User: Which surface does this antibody Fv cover on its target, a cupin domain-containing protein from Streptomycetaceae?

Target: MEIKDSGPAAGIDLTSFGSHGVRHVSIHRNAGPGTPSGPASPVVAVALMHLAPGGRLGRHQATIPQALTVVAGDGWVSGAEGRAVPITAGQAACWAAGEDHETWTDTGLTAVVVEAAEPHPTGLLGRAPVTEA

Starting design: VH: QVQLQQSGPRLVRPSQTLSLTCAISGDSINKLNYYWSWIRQSPSRGLEWLGRTRASRVTRDDYAVSVKSRITVNPDTSRNQFTLQLNSVTPEDTALYYCARHPASYFDFLGMFDYWGQGTLVTVSS VL: QSALTQPASVSGSPGQSITISCTGTSSDVGNIDLVSWYQQHPDKAPKVLLYENEKRASGVSSRFSGSKSGNTASLTISGLQAEDQADYHCSSRAPGTGNVFGGGTKLTVL

In silico complex, binder last:
């Protein structure tokens, strides 16, 4: 058994898209250099996002369908419409490929991000998200 | 083994359209976890990314600002290939052109090209 | 001018360690959140060495290592060998410019 650090110190700062107060920790990635061309994995990547108080992951396009599941704290998300929707631990924001989106927090937030063709197989629990047609 | 094989003319007249093709073997352009890019190299500008595509109708292709008004990168899923079209070329477009595979990134800011074509030297002159 | 600044050349003797720097210019143009490094021998396509600042591509020797401090990423080659003589390029992706490359560094093994 080996124990690995996945807290903010294990991550990198993200500053793209006007982001601040965001640490990204890569957990898993199926698209690394030299990856064999077998059947596409249903999961492309898994990461932890640590947003400090006042942190913002600035608005950008989802290149792959993704789900951001909040595991601690609370904040806001937006999708294609740009409307702020509150989110808290136990909820997930699901965005389609091509969808512009944003996440921010006043008090701090930690989330698991999954990028996949079906990033949240059981669907959203709790909030009813605004979806793109 | 993934391989990218380039084809296209090596001489293009000024004001014409430069067209290149990159054929993919050992992988599929239709997979969601990769983008397909064109990159060029010249002594004056070094390596210069031009643009990318994916076989998706919902994600935006993107292009370098310097060529954005003149460039199109198109997937051809039936032939498992993609193309570069660069309109209205000038001698400044003379360069060694590469196609390359780029893994799809978290948040669209990871840059990494793991497989490259062999390169095609394109000269633009009368 | 390249959005990522690299020294034009570096040199070293066999067995030495050398470091090549890659410095960003701004978050809009020369963002270096995540940097990749490429080796290019004469008349060949670039080959990826490192990605995400410090991760080695499959089959790349552990003599190649990467780091980042502030707005500067670094490639270190330890135990320098004659076959390391090549051009080295850094790259990142920035909002507003897309993917960008450094100007390249010619490494000479003396």
């Amino acid at each position: 058994m080996e124990i690995k650090d996945s807290g903010p110190a294990a991550g990198i700062d993200l500053t793209s898209f006007g982001s601040h107060g965001v640490r990204h920790v890569s957990i898993h990635r199926n698209a690394g250099p030299g990856t064999p061309s077998g059947p596409a994995s249903p999961v492309v990547a898994v990461a932890l996002m640590h947003l400090a108080p006042g942190g913002r992951l600035g608005r950008h396009q989802a290149t792959i369908p993704q789900a951001l599941t909040v595991v601690a704290g609370d904040g806001w998300v937006s999708g294609a419409e740009g409307r702020a929707v509150p989110i808290t631990a136990g909820q997930a924001a699901c965005w389609a490929a091509g969808e512009d989106h944003e996440t921010w927090t006043d008090t701090g937030l930690t989330a698991v991000v999954v990028e996949a063709a079906e990033p949240h197989p059981t669907g959203l629990l709790g909030r009813a998200p605004v979806t793109e047609a | 083994q993934v391989q990218l094989q380039q084809s296209g003319p090596r001489l293009v007249r000024p004001s014409q359209t430069l067209s290149l093709t990159c054929a993919i073997s050992g992988d599929s352009i239709n997979k969601l976890n990769y983008y397909w890019s064109w990159i060029r190299q010249s002594p004056s500008r070094g390596l210069e990314w031009l643009g990318r595509t994916r076989a998706s109708r919902v994600t935006r292709d993107d292009y370098a600002v310097s060529v954005k008004s003149r460039i199109t990168v198109n997937p051809d899923t039936s032939r498992n290939q993609f193309t570069l079209q660069l309109n209205s070329v000038t001698p400044e477009d003379t360069a060694l052109y590469y196609c390359a595979r780029h893994p799809a990134s978290y948040f669209d800011f990871l840059g990494m090209f793991d497989y490259w074509g062999q390169g095609t030297l394109v000269t633009v002159s009368s | 001018q390249s959005a990522l600044t690299q020294p034009a050349s570096v040199s070293g003797s066999p067995g030495q360690s050398i470091t090549i720097s890659c410095t960003g210019t701004s978050s809009d143009v020369g963002n270096i959140d995540l940097v990749s490094w490429y080796q290019q021998h004469p008349d060949k396509a670039p080959k990826v060495l490192l990605y995400e600042n410090e991760k080695r591509a499959s089959g790349v020797s552990s003599r190649f290592s990467g780091s980042k401090s502030g707005n500067t990423a670094s490639l270190t080659i330890s135990g320098l060998q004659a076959e390391d003589q090549a051009d080295y390029h850094c790259s990142s992706r920035a909002p507003g410019t897309g993917n960008v490359f450094g100007g390249g560094t010619k490494l000479t093994v003396l």

Model: It covers the target's loops at I12 to F17 and A31 to A40, the stretch from H60 to I64, and nearby charged residues including R29, D100 and E115. Numbering runs sequentially along each chain. All structures and binding changes here are computed predictions, not measurements.

User: With the start as our working design, how does binding shift with heavy-chain R60L and light-chain D33G?

Model: It is predicted to shift downward. The arginine forms a salt bridge with target D100, and the aspartate hydrogen-bonds to target T15 and S16. The variant cannot be placed reliably, but neither new side chain can make such bonds, which may explain the drop. Neither change stays.

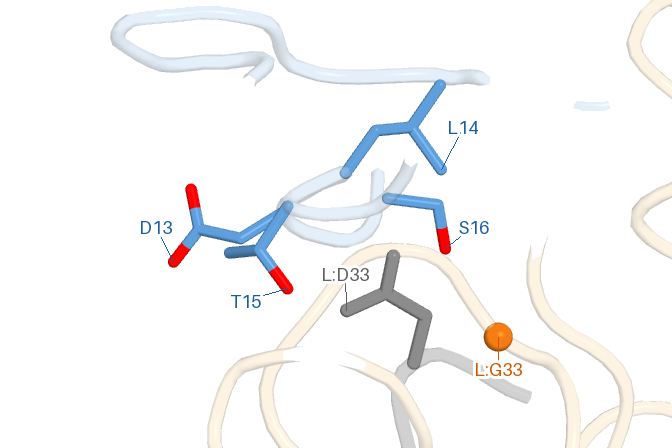
Light-chain D33G, laid onto the earlier pose near target D13 to S16, with the old side chain gray, the new one orange and target residues blue. In every panel, a dashed line is a polar contact in that particular model; a bond that most other predictions lack is treated as absent in the text.

User: Do heavy-chain V58Q and light-chain N31F hold the target more firmly?

Model: No, about as firmly, by prediction. The glutamine gives up valine's contact with target A97, and the phenylalanine only grazes target T15, where asparagine bonds to both T15 and S16. Those contacts seem dispensable here. The working design is unchanged.

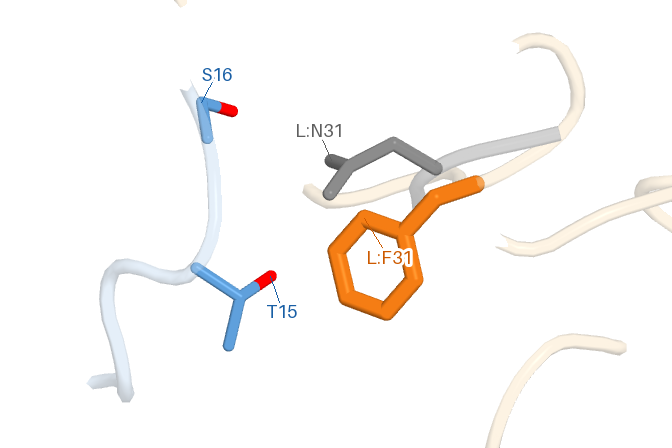
Light-chain N31F beside target T15 and S16.

User: Is the variant with heavy-chain S105D and Y106F stronger or weaker?

Model: Neither: it is modelled about on par. Tyrosine lies against target E115, while phenylalanine also reaches A45 to A47, V113 and V114. However, backbone hydrogen bonds from heavy-chain 105 to target T63 and heavy-chain A104 to target R29 disappear. Gains and losses may cancel, and the pair is not kept.

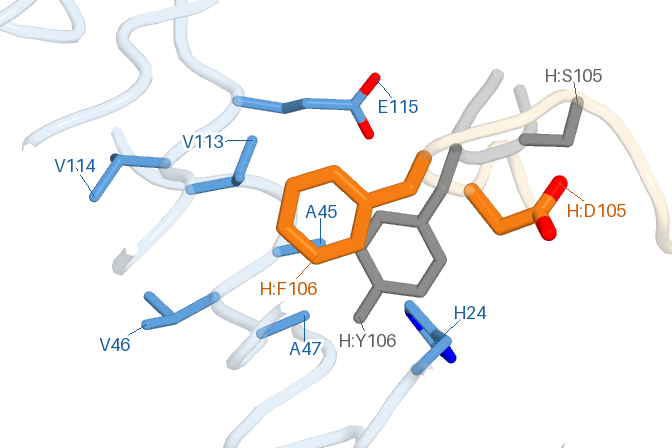
Heavy-chain Y106F and S105D with target H24, A45 to A47 and V113 to E115.

User: Should heavy-chain K31S with T59V keep, gain or lose binding?

Model: It is expected to gain binding. Lysine hydrogen-bonds to target S37 and G38, whereas serine merely brushes S37. Valine rests on target T63 just as threonine does. The contacts do not explain the gain, but this becomes the working design.

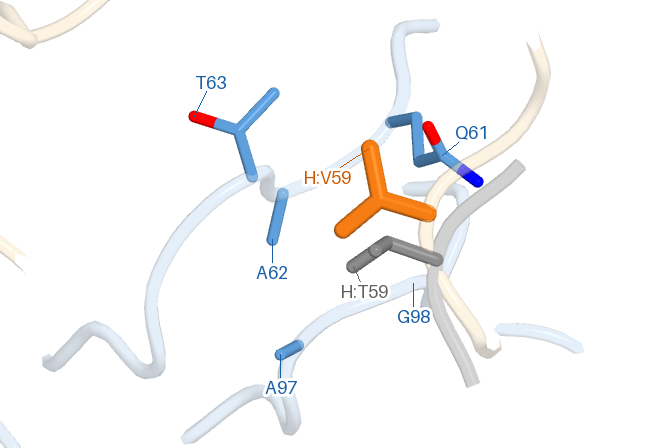
Heavy-chain T59V near target Q61 to T63, A97 and G98.

User: Do heavy-chain Y34F, A55V and A104R strengthen or weaken the complex?

Model: They strengthen it in the prediction. Where alanine 104 hardly reaches the target, arginine forms a salt bridge with E115, hydrogen-bonds to R29 and T63, and lies against I64. Phenylalanine extends the old ring's contact with target A31 to G32 and S37, while position 55 makes no lasting contact either way. The arginine is a plausible contributor, though it is not tested alone. All three carry forward.

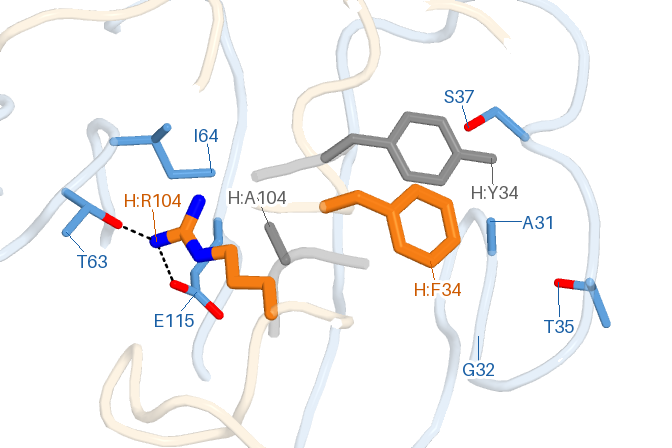
Heavy-chain Y34F and A104R with target A31, G32, S37, T63, I64 and E115.

User: Are heavy-chain N33L and R60L likely to make the binder stickier?

Model: No, it is predicted to be less sticky. Leucine 33 keeps asparagine's contact with target A31 and adds R29, N30 and V44. Leucine 60, though, loses arginine's hold on target Q61 and D100, and the salt bridge from heavy-chain R104 to target E115 also goes. Losing two charge pairs may outweigh the extra packing, so the working design stands.

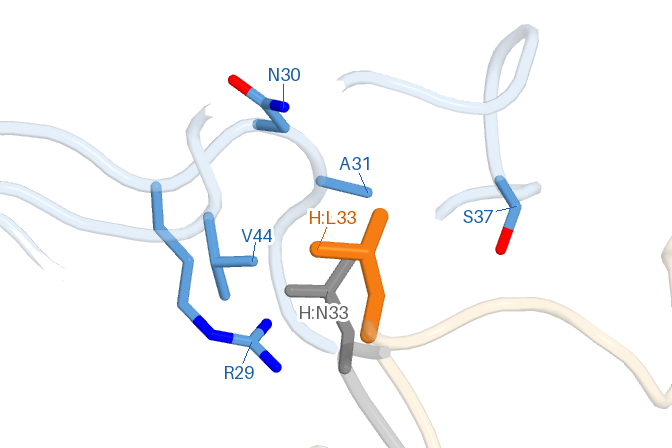
Heavy-chain N33L among target R29, N30, A31 and V44.

User: How does binding shift, if at all, with heavy-chain N33T, R54F and V59T?

Model: Computed binding shifts upward. Phenylalanine trades arginine's hydrogen bond to the target T63 backbone for packing against I64, and heavy-chain S56 takes over that bond. Covering a nonpolar side chain while keeping the backbone satisfied may help. Threonine 33 only skims target N30, A31 and V44, where asparagine rests on A31, and position 59 stays on target T63. All three enter the working design.

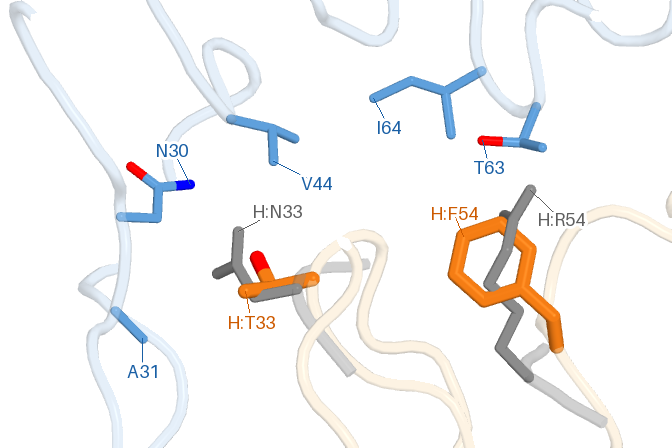
Heavy-chain N33T and R54F with target N30, A31, V44, T63 and I64.

User: Is the target bound more firmly with heavy-chain F34R, R60G and S105T?

Model: No, far less firmly in the model. Glycine removes the salt bridge to target D100, and arginine 34 replaces the ring's packing against target A31 and S37 with glancing contacts. Position 105 scarcely meets target R29 either way. The first two changes look the likelier causes, and none is kept.

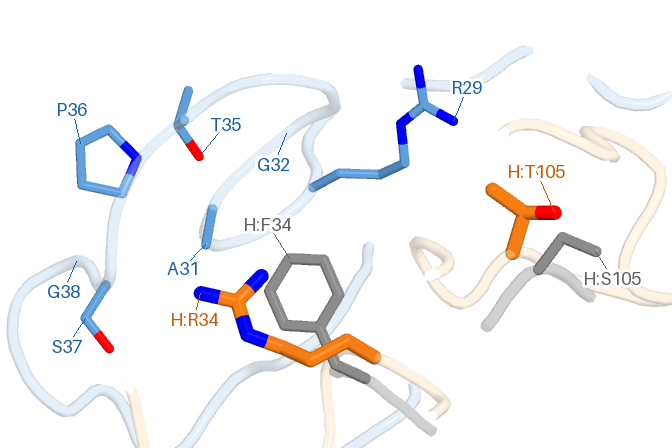
Heavy-chain F34R and S105T near target R29, A31 and T35 to G38.

User: Do heavy-chain T33N and R104E give a stronger or weaker binder?

Model: A weaker one, as predicted from the structures. Asparagine settles against target A31, which threonine only skims. Glutamate keeps a hydrogen bond to target T63 and finds a salt bridge with R29, but puts negative charge beside E115, arginine's former partner. That repulsion may be the cost. The working design stays.

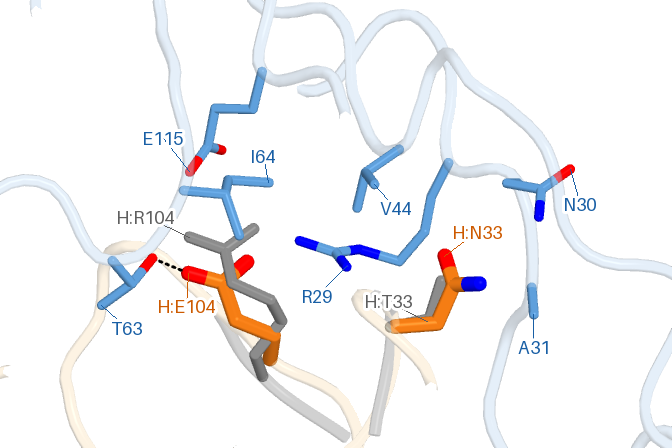
Heavy-chain R104E and T33N with target R29, A31, T63 and E115.

User: Is heavy-chain R104Y with light-chain R93Y expected to keep, gain or lose binding?

Model: It is expected to gain a great deal. Heavy-chain Y104 replaces the salt bridge to target E115 with a hydrogen bond and packs against V44, T63 and E115. Light-chain Y93 hydrogen-bonds to target T15 and S16, where arginine has no stable contact. Tyrosine's ring and hydroxyl may suit these partly polar surfaces. The binder also repositions, bringing heavy-chain L32 and T33 against target N30, so the credit cannot be divided. Both changes carry forward.

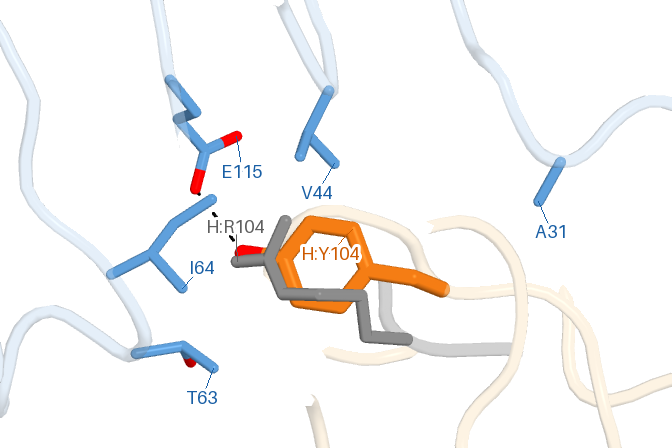
Heavy-chain R104Y among target V44, T63, I64 and E115.

User: Do heavy-chain T33N and R101T strengthen or weaken this complex?

Model: They are predicted to weaken it greatly. Threonine 33 touches target N30 and A31, but asparagine keeps only A31. Position 101 loses a faint contact with target S37, the binder moves, and heavy-chain L32 loses its backbone bond to target N30. The arginine might support the binder's loop shape, but that is conjecture. Neither change stays.

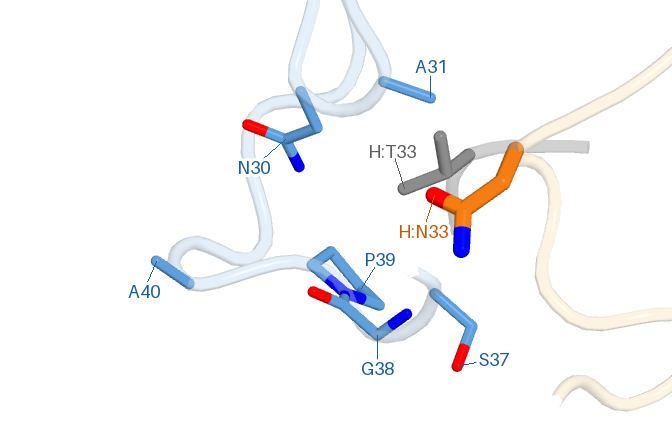
Heavy-chain T33N near target N30, A31 and S37 to A40.

User: Would heavy-chain Y35T and Y106F make the binder stickier?

Model: No, far less sticky, by prediction. Tyrosine 106 nestles among target L14, H24, M49, H60 and E115, hydrogen-bonding to H60. Phenylalanine lacks the hydroxyl and contacts only M49, V113 and E115, in an altered pose. Tyrosine 35 just grazes target T63 and its replacement loses touch, though removing that ring could also disturb the binder internally. Both changes are set aside.

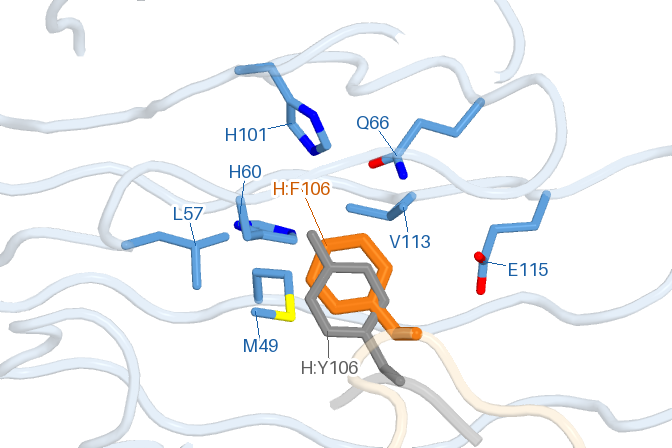
Heavy-chain Y106F with target M49, H60, V113 and E115.

User: Which way does binding shift with heavy-chain F54Y and Y106K plus light-chain L34I?

Model: Sharply downward, in the model. Lysine hydrogen-bonds to target H60, Q66 and H101 but gives up the ring's packing against L14, H24 and M49, suggesting that polar bonds alone are a poor substitute. Tyrosine 54 keeps target T63 and I64 but loses V44, and isoleucine loses leucine's contact with target I12. Any of these could contribute, and none is adopted.

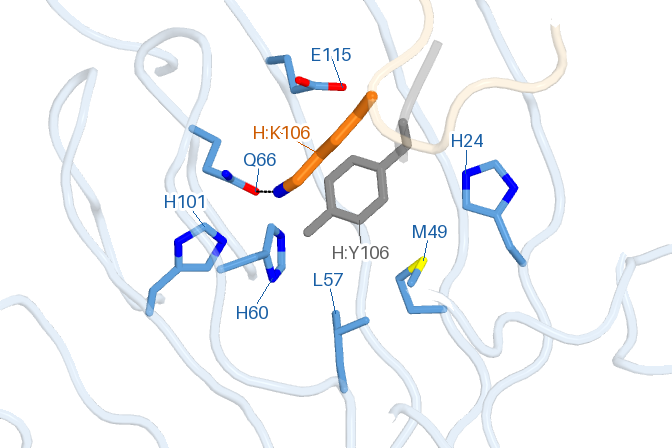
Heavy-chain Y106K among target H24, M49, H60, Q66, H101 and E115.

User: Do heavy-chain P103V, L110Y and M112V leave the target more firmly bound?

Model: No, the computed hold is much weaker. Position 103 moves from target A31 to P33, position 110 loses target R29, and position 112 remains on target P33. The binder sits differently too, perhaps because proline and its neighbours shape the third heavy-chain loop. The working design is unchanged.

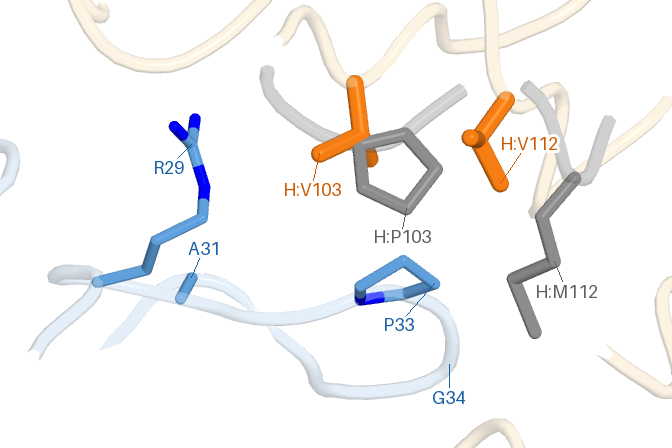
Heavy-chain P103V and M112V beside target R29, A31, P33 and G34.

User: Is the variant with heavy-chain F34H, T59N and Y106F stronger or weaker?

Model: It is predicted to be far weaker. Position 34 makes only light contact before and after, and position 59 swaps packing on target Q61 for a hydrogen bond to T63. Phenylalanine 106 retains most of tyrosine's neighbours but loses target H60, and the pose changes. The hydroxyl may matter once it bonds to H60. That bond is absent in the starting design, where Y106F with S105D is predicted to be about neutral. These changes are not kept.

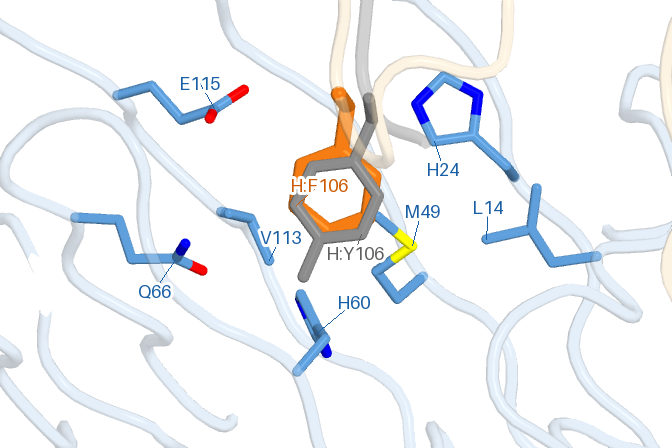
Heavy-chain Y106F with target L14, H24, M49, H60 and E115.

User: Should heavy-chain Y104K with light-chain E52D and Y93G keep, gain or lose binding?

Model: It is expected to lose heavily. Lysine touches only target I64, in place of tyrosine's V44, T63 and E115, and glycine drops the bonds to target T15 and S16. Aspartate preserves glutamate's salt bridge with target R29 even as the binder moves, so the missing tyrosines are the likelier cause. The working design stands.

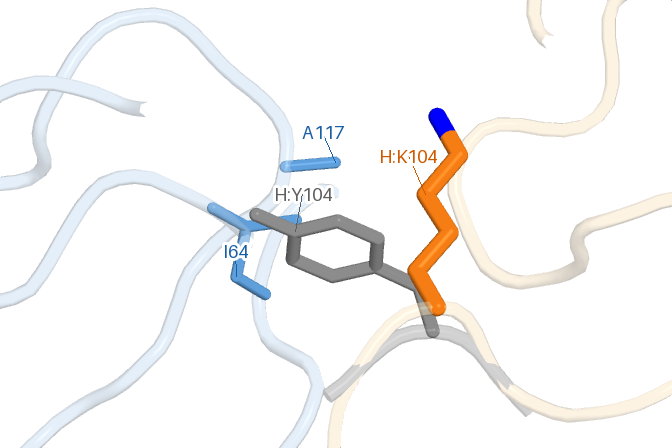
Heavy-chain Y104K near target I64 and A117, with the old binder laid onto the new pose.

User: Which design is best overall?

Model: The one carrying heavy-chain K31S, N33T, Y34F, R54F, A55V and A104Y with light-chain R93Y. It is predicted to bind far better than the start, with a confidently modelled interface.

Final design: VH: QVQLQQSGPRLVRPSQTLSLTCAISGDSINSLTFYWSWIRQSPSRGLEWLGRTFVSRVTRDDYAVSVKSRITVNPDTSRNQFTLQLNSVTPEDTALYYCARHPYSYFDFLGMFDYWGQGTLVTVSS VL: QSALTQPASVSGSPGQSITISCTGTSSDVGNIDLVSWYQQHPDKAPKVLLYENEKRASGVSSRFSGSKSGNTASLTISGLQAEDQADYHCSSYAPGTGNVFGGGTKLTVL

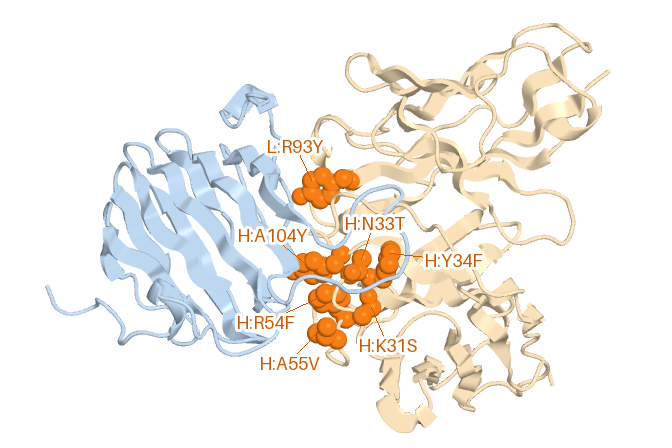
The whole final complex, with the target pale blue, the binder pale orange and side chains that differ from the start as orange spheres.

User: What does this target want from a binder?

Model: The predictions favor an aromatic core on the heavy chain: Y104 against target V44, T63 and E115, Y106 bonded to target H60, F107 against target L14, F17 and L57, and F54 over target V44 and I64. Around it, they favor light-chain Y93 hydrogen-bonding to target T15 and S16, positive heavy-chain R60 facing target D100, and an acidic light-chain residue 52 facing target R29.

They disfavor variants that remove heavy-chain R60, put glutamate or lysine at heavy-chain 104, or replace heavy-chain Y106 once it engages target H60. Changing heavy-chain Y35, R101 or P103 also accompanies a shifted pose and a large predicted loss. Since every variant combines changes, these preferences for individual positions remain inferences.